The target was a YdhG-like domain-containing protein from Arcicella.

Target sequence: MAKFLDIDDFIQSKDTSLRPLLLQLRKVIMLAHPTIRERISWSIPFFYCFDHLCYLNVIKKTNVVEVCFAKGFHLSNEAGLLDAKNRKLIKGISFKNLQDYKEKEEGFLETLQEAILFNETNPEIKFYNMVMKKR

Starting minibinder sequence: DLEVVMEIEVDGIVVTIFVFEDEEDEDDEYVVVIEYDGKSAAFDVDEPDDLTATYDKENDLVTVTVDGETKVFDLDEGKLVQ

Modelled complex:
């Protein structure tokens, strides 16, 4: 059993200084489209809109929150905020705190809307198949 | 349903562990997928709730323990070596 009962439990388990940022990100994502759903089964909150959209990860070593886009390599990265690291499926946008979020908000929202549109207009490209390399 | 369970990030190296429930057939089995740098390995488990993973930097191994089993993923080879 993952130790988190829901996303509120996940947020409460993290460094208290990150709670406002995590709450803001959850709120903004949930408001981005009427069909967005949130889920946590084990340890990481995942959001869905037509297909897997993004998840929240807290990078413990640096106390940074990353919004990780499931189909990040299909996104334009016009705002320049997405970082793949060494990953080949996922790109994320990192936030240190609420001030950093405010500075990145416009680019984050644009990226989020692009990701939603991609899922809506490319229903054949499923995140599950990308992970399993199947069609 | 597919979930990201954890990311292991050390010195710019990210290993991602996904778990998903295969509901296409009658079995309620789960699949654990370990992904690193475009390489992946997968194995089946009955219950993923106790999943833990550790990174052995000296040997470039990721050890995943779940459902009473232990699997070892070799980062250089990009596969399970058990």
């Amino acid at each position: 059993m993952a130790k988190f009962l829901d996303i509120d439990d996940f947020i409460q388990s993290k460094d208290t200084s990150l709670r406002p940022l995590l709450l803001q990100l959850r709120k903004v994502i949930m408001l981005a489209h009427p069909t967005i759903r949130e889920r946590i089964s084990w340890s990481i909150p995942f959001f869905y809109c037509f297909d897997h959209l993004c998840y929240l990860n807290v990078i413990k070593k640096t106390n940074v929150v990353e919004v990780c886009f499931a189909k990040g390599f299909h996104l334009s990265n016009e705002a320049g905020l997405l970082d793949a690291k060494n990953r080949k499926l996922i790109k994320g946008i990192s936030f240190k705190n609420l001030q950093d979020y405010k500075e990145k908000e416009e680019g984050f929202l644009e990226t989020l809307q692009e990701a939603i549109l991609f899922n809506e207009t490319n229903p054949e490209i499923k995140f599950y198949n990308m992970v399993m390399k199947k069609r | 349903d597919l979930e990201v369970v954890m990311e292991i990030e050390v010195d710019g190296i990210v290993v991602t562990i996904f778990v998903f429930e295969d509901e296409e057939d009658e079995d309620d089995e789960y699949v654990v997928v370990i992904e690193y740098d475009g390489k992946s390995a997968a194995f089946d488990v009955d219950e993923p709730d106790d999943l833990t993973a550790t990174y052995d930097k000296e040997n470039d191994l990721v050890t995943v323990t779940v459902d009473g089993e232990t699997k070892v993923f070799d980062l250089d080879e990009g596969k399970l070596v058990q």

All structures and binding outcomes here were computed, and none was measured in an assay.

The first mutant put phenylalanine in place of the binder's Leu2 and was predicted to keep the starting design's affinity. Leucine had rested against the target's His52 and Phe127, whereas the ring only grazed Arg39. The binder's Glu3 picked up contacts with target Tyr48 and His52, perhaps compensating. The starting sequence remained the working design.

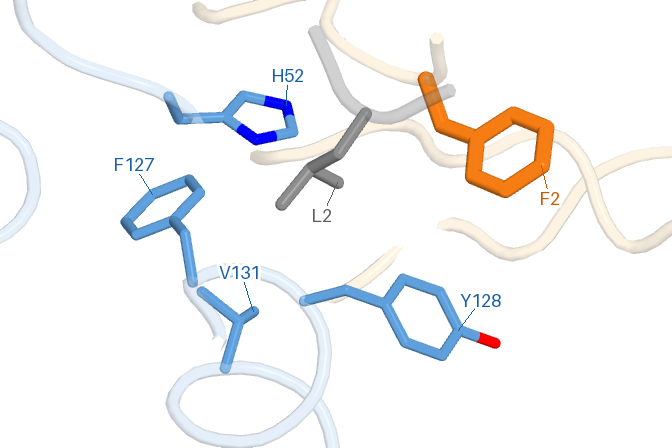
Phenylalanine in place of Leu2 near target His52 and Phe127, with the old side chain gray, the new one orange and target residues blue. The close-ups each come from a single predicted structure, whose polar contacts are dashed; the discussion ignores those that don't recur across predictions.

With glycine in place of both Val4 and Ile13, the binder performed better in the prediction and became the working design. The first-strand valine had lain against target Ile44 and Phe46, and glycine kept little contact there, while loop position 13 stayed marginal. Elsewhere, binder Ser40 gained a hydrogen bond to the backbone of target Lys134, and binder Leu51 met target Trp42. Removing bulk may have let the binder settle differently.

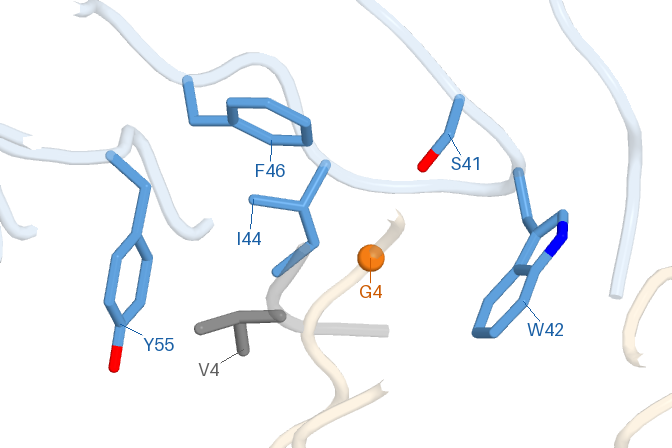
Glycine in place of Val4, near target Trp42, Ile44 and Phe46.

Glutamine in place of Gly12, with tryptophan in place of Glu35, left the working design the better predicted binder. Gln12 found no lasting partner. The third-strand tryptophan reached target Leu89, Val131 and Lys133 and bonded to the Arg87 backbone, where glutamate had made little contact. However, hydrogen bonds to target Asn86 and Lys134 disappeared elsewhere, possibly outweighing those gains.

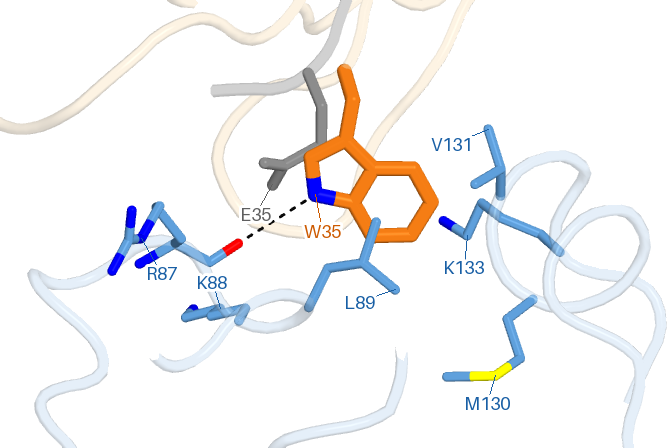
Tryptophan in place of Glu35, among target Arg87, Leu89, Val131 and Lys133.

The mutant with tyrosine in place of Ser40, on the fourth strand, was predicted to gain affinity. It traded serine's hydrogen bond to the target's Lys134 backbone for packing against Leu89 and Lys134, and binder Phe18 also reached Leu89. An aromatic ring can cover both a leucine and the hydrocarbon stem of a lysine, which probably explained the gain. Tyr40 joined the working design.

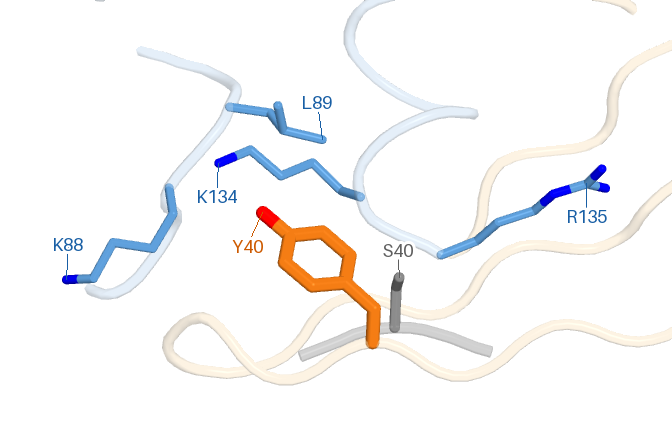
Tyrosine in place of Ser40, beside target Leu89 and Lys134.

The form with glutamine in place of Asp37 and glutamate in place of Asp49 performed on a par with the working design in the model, and was not kept. Loop position 37 only brushed target Asn86 and Lys88 either way. Glu49 preserved aspartate's salt bridge to target Lys3, as might be expected of a longer side chain with the same charge.

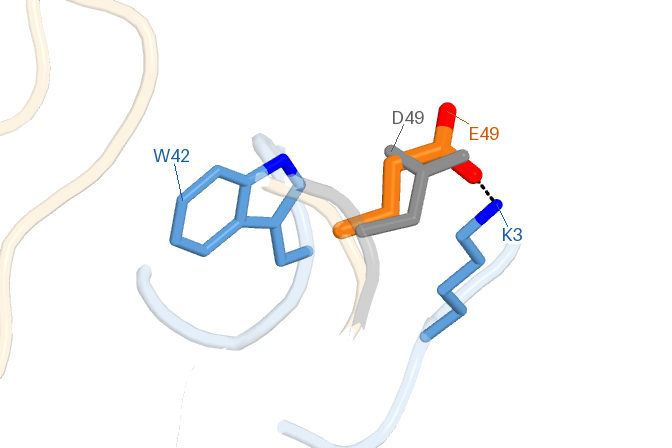
Glutamate in place of Asp49, near target Lys3 and Trp42.

With asparagine in place of Asp1 and tyrosine in place of Glu3, the working design was matched in predicted binding and stayed unchanged. The first residue remained peripheral. Position 3 held target Ser41 through a backbone hydrogen bond, which tyrosine could make just as glutamate had.

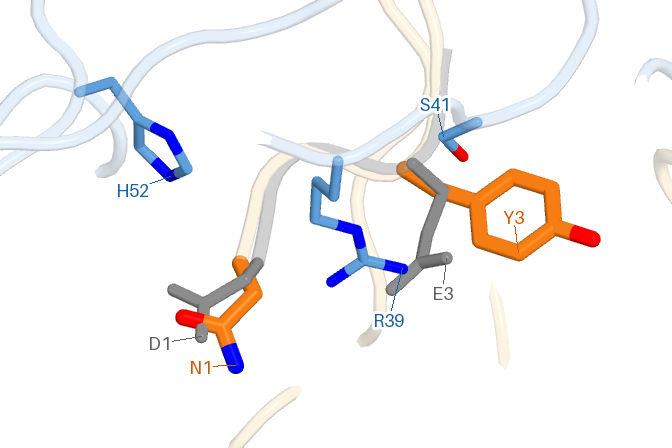
Tyrosine in place of Glu3 and asparagine in place of Asp1, near target Arg39, Ser41 and His52.

A mutant with aspartate in place of Glu35 and tyrosine in place of Pro48 was predicted to lose much affinity. In the working design, Glu35 now lay against target Arg87 and hydrogen-bonded to the Lys88 backbone. Aspartate, one carbon shorter, did neither. The new tyrosine did meet target Trp42, but replacing proline may also have loosened its loop, so either substitution could have contributed.

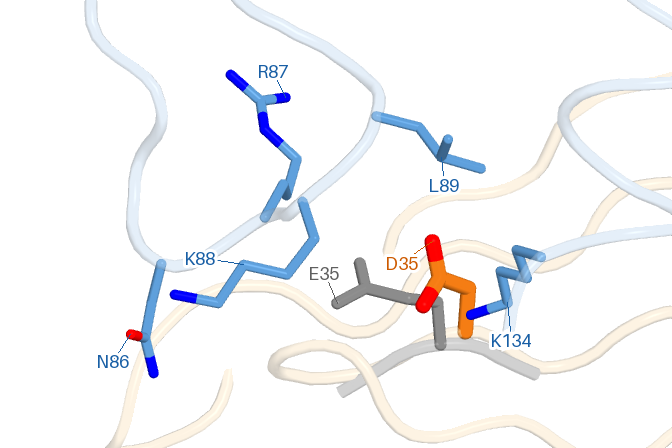
Aspartate in place of Glu35, near target Arg87, Lys88 and Leu89.

With proline in place of Ala42, the binder performed far worse than the working design in the prediction. Both residues touched target Arg135, but binder Val14 and Glu35 lost their hydrogen bonds to target Asn86 and Lys88. Proline lacks an amide hydrogen and restricts the backbone, so it plausibly distorted the fourth strand and its neighbors.

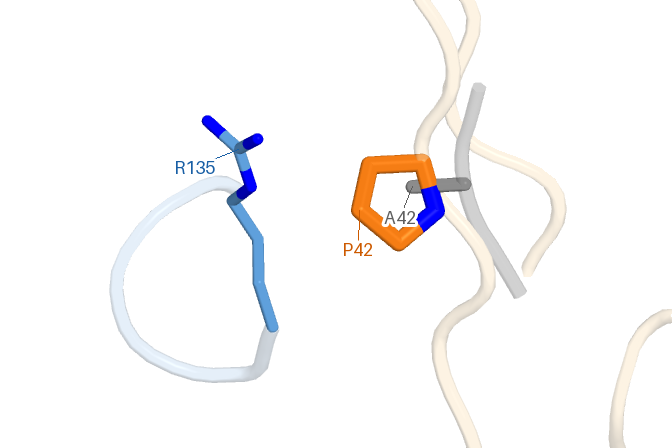
Proline in place of Ala42, beside target Arg135.

Serine in place of Glu3, leucine in place of Glu9 and valine in place of Phe18 left the working design by far the better predicted binder. The mutant could not be placed reliably on the target, so its contacts were unknown. Phe18, on the second strand, had occupied a hydrophobic patch of target Leu89, Ile90, Phe127 and Val131. Shrinking it was a likely cause, though not an isolated one.

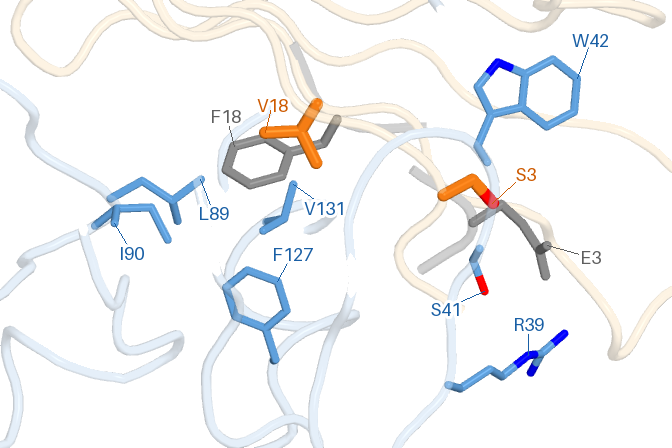
Serine in place of Glu3 and valine in place of Phe18, with target Ser41, Leu89, Ile90, Phe127 and Val131.

The next mutant carried glutamine in place of Glu35, asparagine in place of Asp49 and lysine in place of Leu51, and its predicted affinity fell sharply. Gln35 left target Arg87 and Lys88 for the Val131 backbone, and Asn49 lost the salt bridge to target Lys3. Lys51 still touched target Trp42. Removing negative charge beside basic target residues probably hurt.

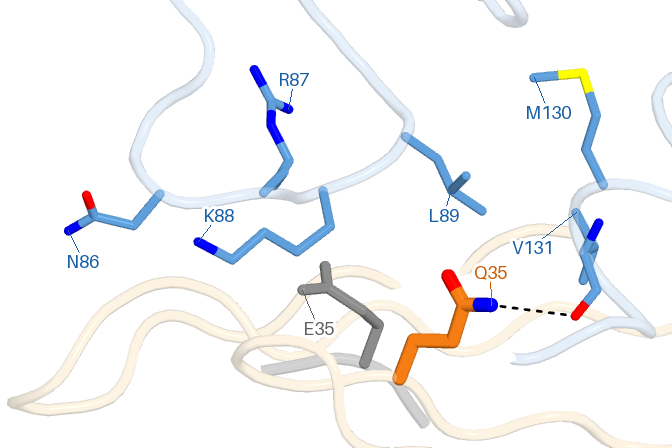
Glutamine in place of Glu35, near target Arg87, Lys88 and Val131.

The form with phenylalanine in place of Glu7 and glutamine in place of Tyr40 performed worse than the working design in the model. The first-strand glutamate had hydrogen-bonded to target Tyr55 and Asn57 and paired with Arg87, despite sitting near the acidic Glu66. Phenylalanine exchanged those polar bonds for packing that included Ile44, Cys68 and Ile90. Gln40 kept target Lys134 but lost Leu89, so either site might have been responsible.

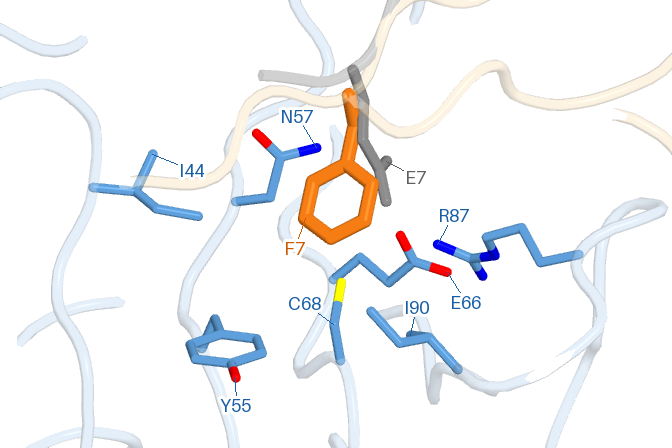
Phenylalanine in place of Glu7, among target Ile44, Tyr55, Asn57, Cys68, Arg87 and Ile90.

With alanine in place of Tyr36 and isoleucine in place of Tyr40, the working design remained much the stronger predicted binder. Ile40 touched target Lys134 and Arg135 but not Leu89, suggesting that hydrophobicity without reach was insufficient. Tyr36 had scarcely contacted the target, though it may have supported the binder's own fold.

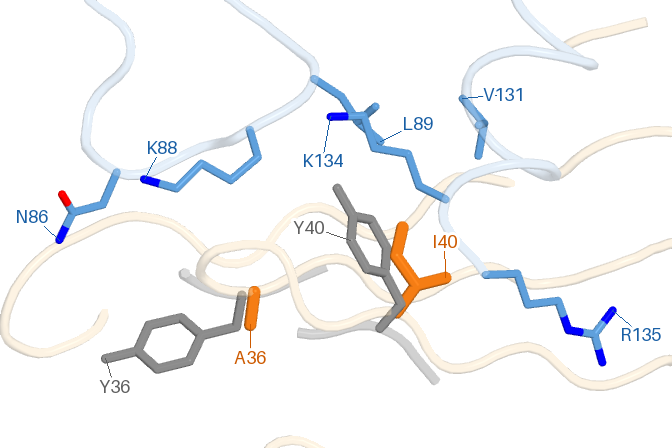
Isoleucine in place of Tyr40 and alanine in place of Tyr36, near target Asn86, Leu89, Lys134 and Arg135.

A mutant with tyrosine in place of Met6 and glutamate in place of Tyr40 was predicted to lose affinity heavily. Tyr6 retained methionine's contact with target Met1 and added Ser43. Glu40 formed a salt bridge with target Lys134, but it too missed Leu89. An exposed charge pair may have been a poor exchange for the ring, although Tyr6 could also have contributed.

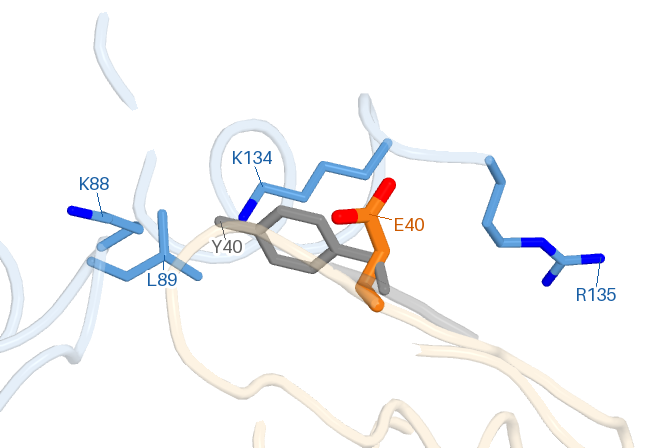
Glutamate in place of Tyr40, near target Leu89 and Lys134.

With lysine in place of Glu69, the binder performed about as well as the working design in the prediction. Neither side chain on this seventh strand engaged the target, which probably explained why reversing the charge mattered so little. The substitution was not kept.

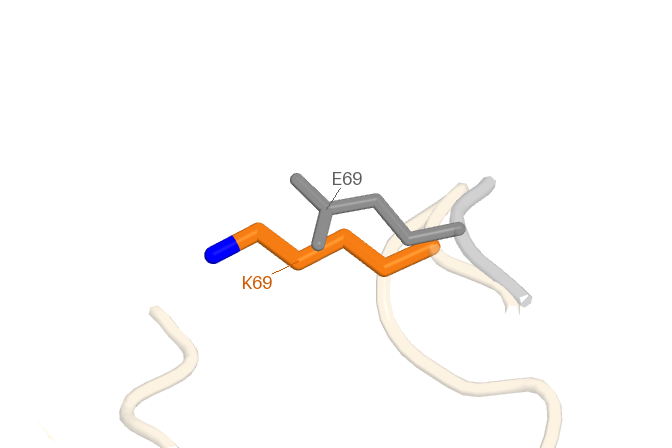
Lysine in place of Glu69, with no target residue close enough to draw.

With glutamine in place of Met6, alanine in place of Leu51 and lysine in place of Ala53, the working design was far outperformed in predicted binding. Where methionine had touched target Met1, Gln6 lay against Trp42 and hydrogen-bonded to its backbone. The smaller Ala51 still met Trp42, as binder Leu2 now did, while Lys53 stayed clear of the target. A better fit around that tryptophan seemed likely, but no substitution could be credited alone. All three entered the working design.

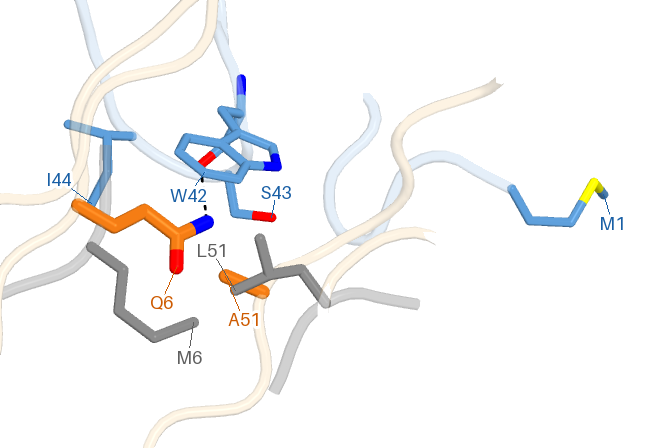
Glutamine in place of Met6 and alanine in place of Leu51, near target Met1, Trp42 and Ser43.

The mutant with tryptophan in place of both Thr16 and Phe18, and arginine in place of Glu21, was predicted to lose a great deal of affinity. No dependable bound arrangement emerged. Thr16 and Glu21 had made only glancing contacts, while Phe18 had filled the target's hydrophobic patch. Two bulky rings on the same face of a strand may have overcrowded it.

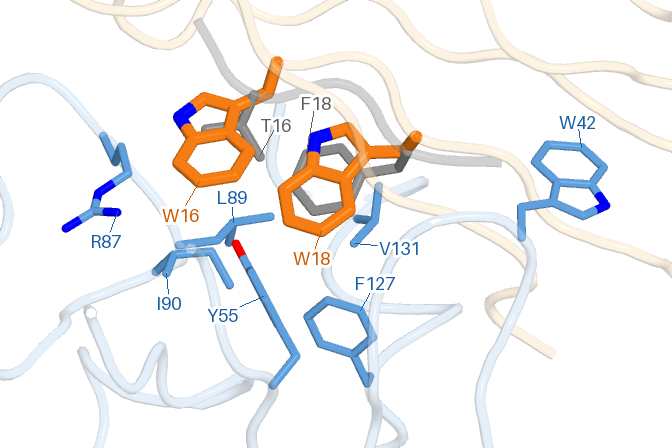
Tryptophan in place of Phe18 and Thr16, with target Tyr55, Arg87, Leu89, Ile90, Phe127 and Val131.

The form with tyrosine in place of Val5, methionine in place of Val19 and glutamine in place of Glu35 performed far worse than the working design in the model. Tyr5 kept target Phe46 and Tyr55 but lost Phe127, and Met19 touched target Trp42 as valine had. Gln35 again gave up Arg87 and Lys88, and binder Glu7 lost its hydrogen bond to target Tyr55. Changes at both 5 and 35 plausibly contributed.

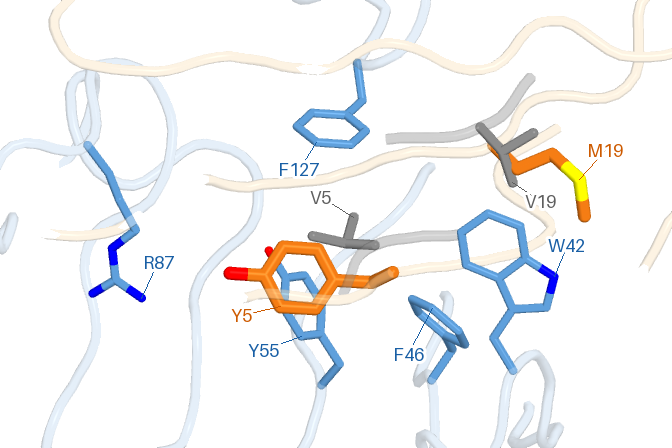
Tyrosine in place of Val5 and methionine in place of Val19, near target Trp42, Phe46, Tyr55 and Phe127.

The best design overall carried Gly4, Gln6, Gly13, Tyr40, Ala51 and Lys53. It was predicted to bind far better than the start, with a confidently modelled interface.

Final sequence: DLEGVQEIEVDGGVVTIFVFEDEEDEDDEYVVVIEYDGKYAAFDVDEPDDATKTYDKENDLVTVTVDGETKVFDLDEGKLVQ

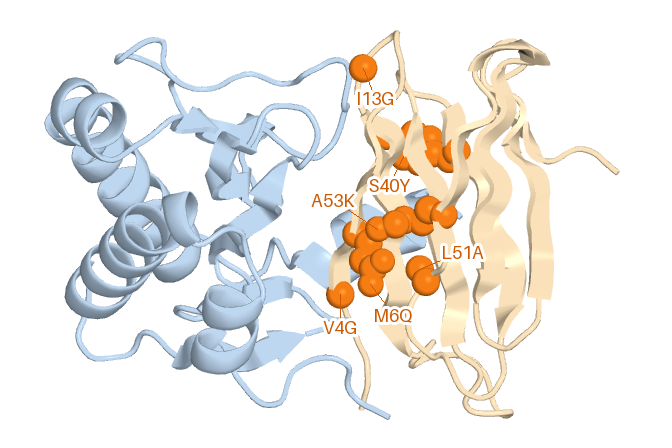
The final complex, with the target pale blue, the binder pale orange and side chains that differ from the start as orange spheres.

The predictions favored a binder sheet that laid hydrophobic side chains against the target's nonpolar surface. Binder Phe18 covered target Leu89, Ile90, Phe127 and Val131, binder Phe20 extended that cover to Tyr128 and Met132, and a compact Val5 fitted against target Phe46, Tyr55 and Phe127. Position 40 did best with tyrosine, which spanned target Leu89 and Lys134. Around target Trp42, the favored combination included a hydrogen-bonding glutamine at binder position 6 and a small residue at 51.

The target's basic loop from Lys85 to Lys88 suited acidic partners, supplied by binder Glu7, Glu9, Glu35 and Asp37, together with backbone hydrogen bonds. The predictions argued against proline at binder position 42 and, less certainly because other substitutions came along, against resizing Phe18, removing the ring at 40, or replacing Glu7 or Glu35. Added contacts alone did not ensure better predicted binding, particularly when established ones were lost.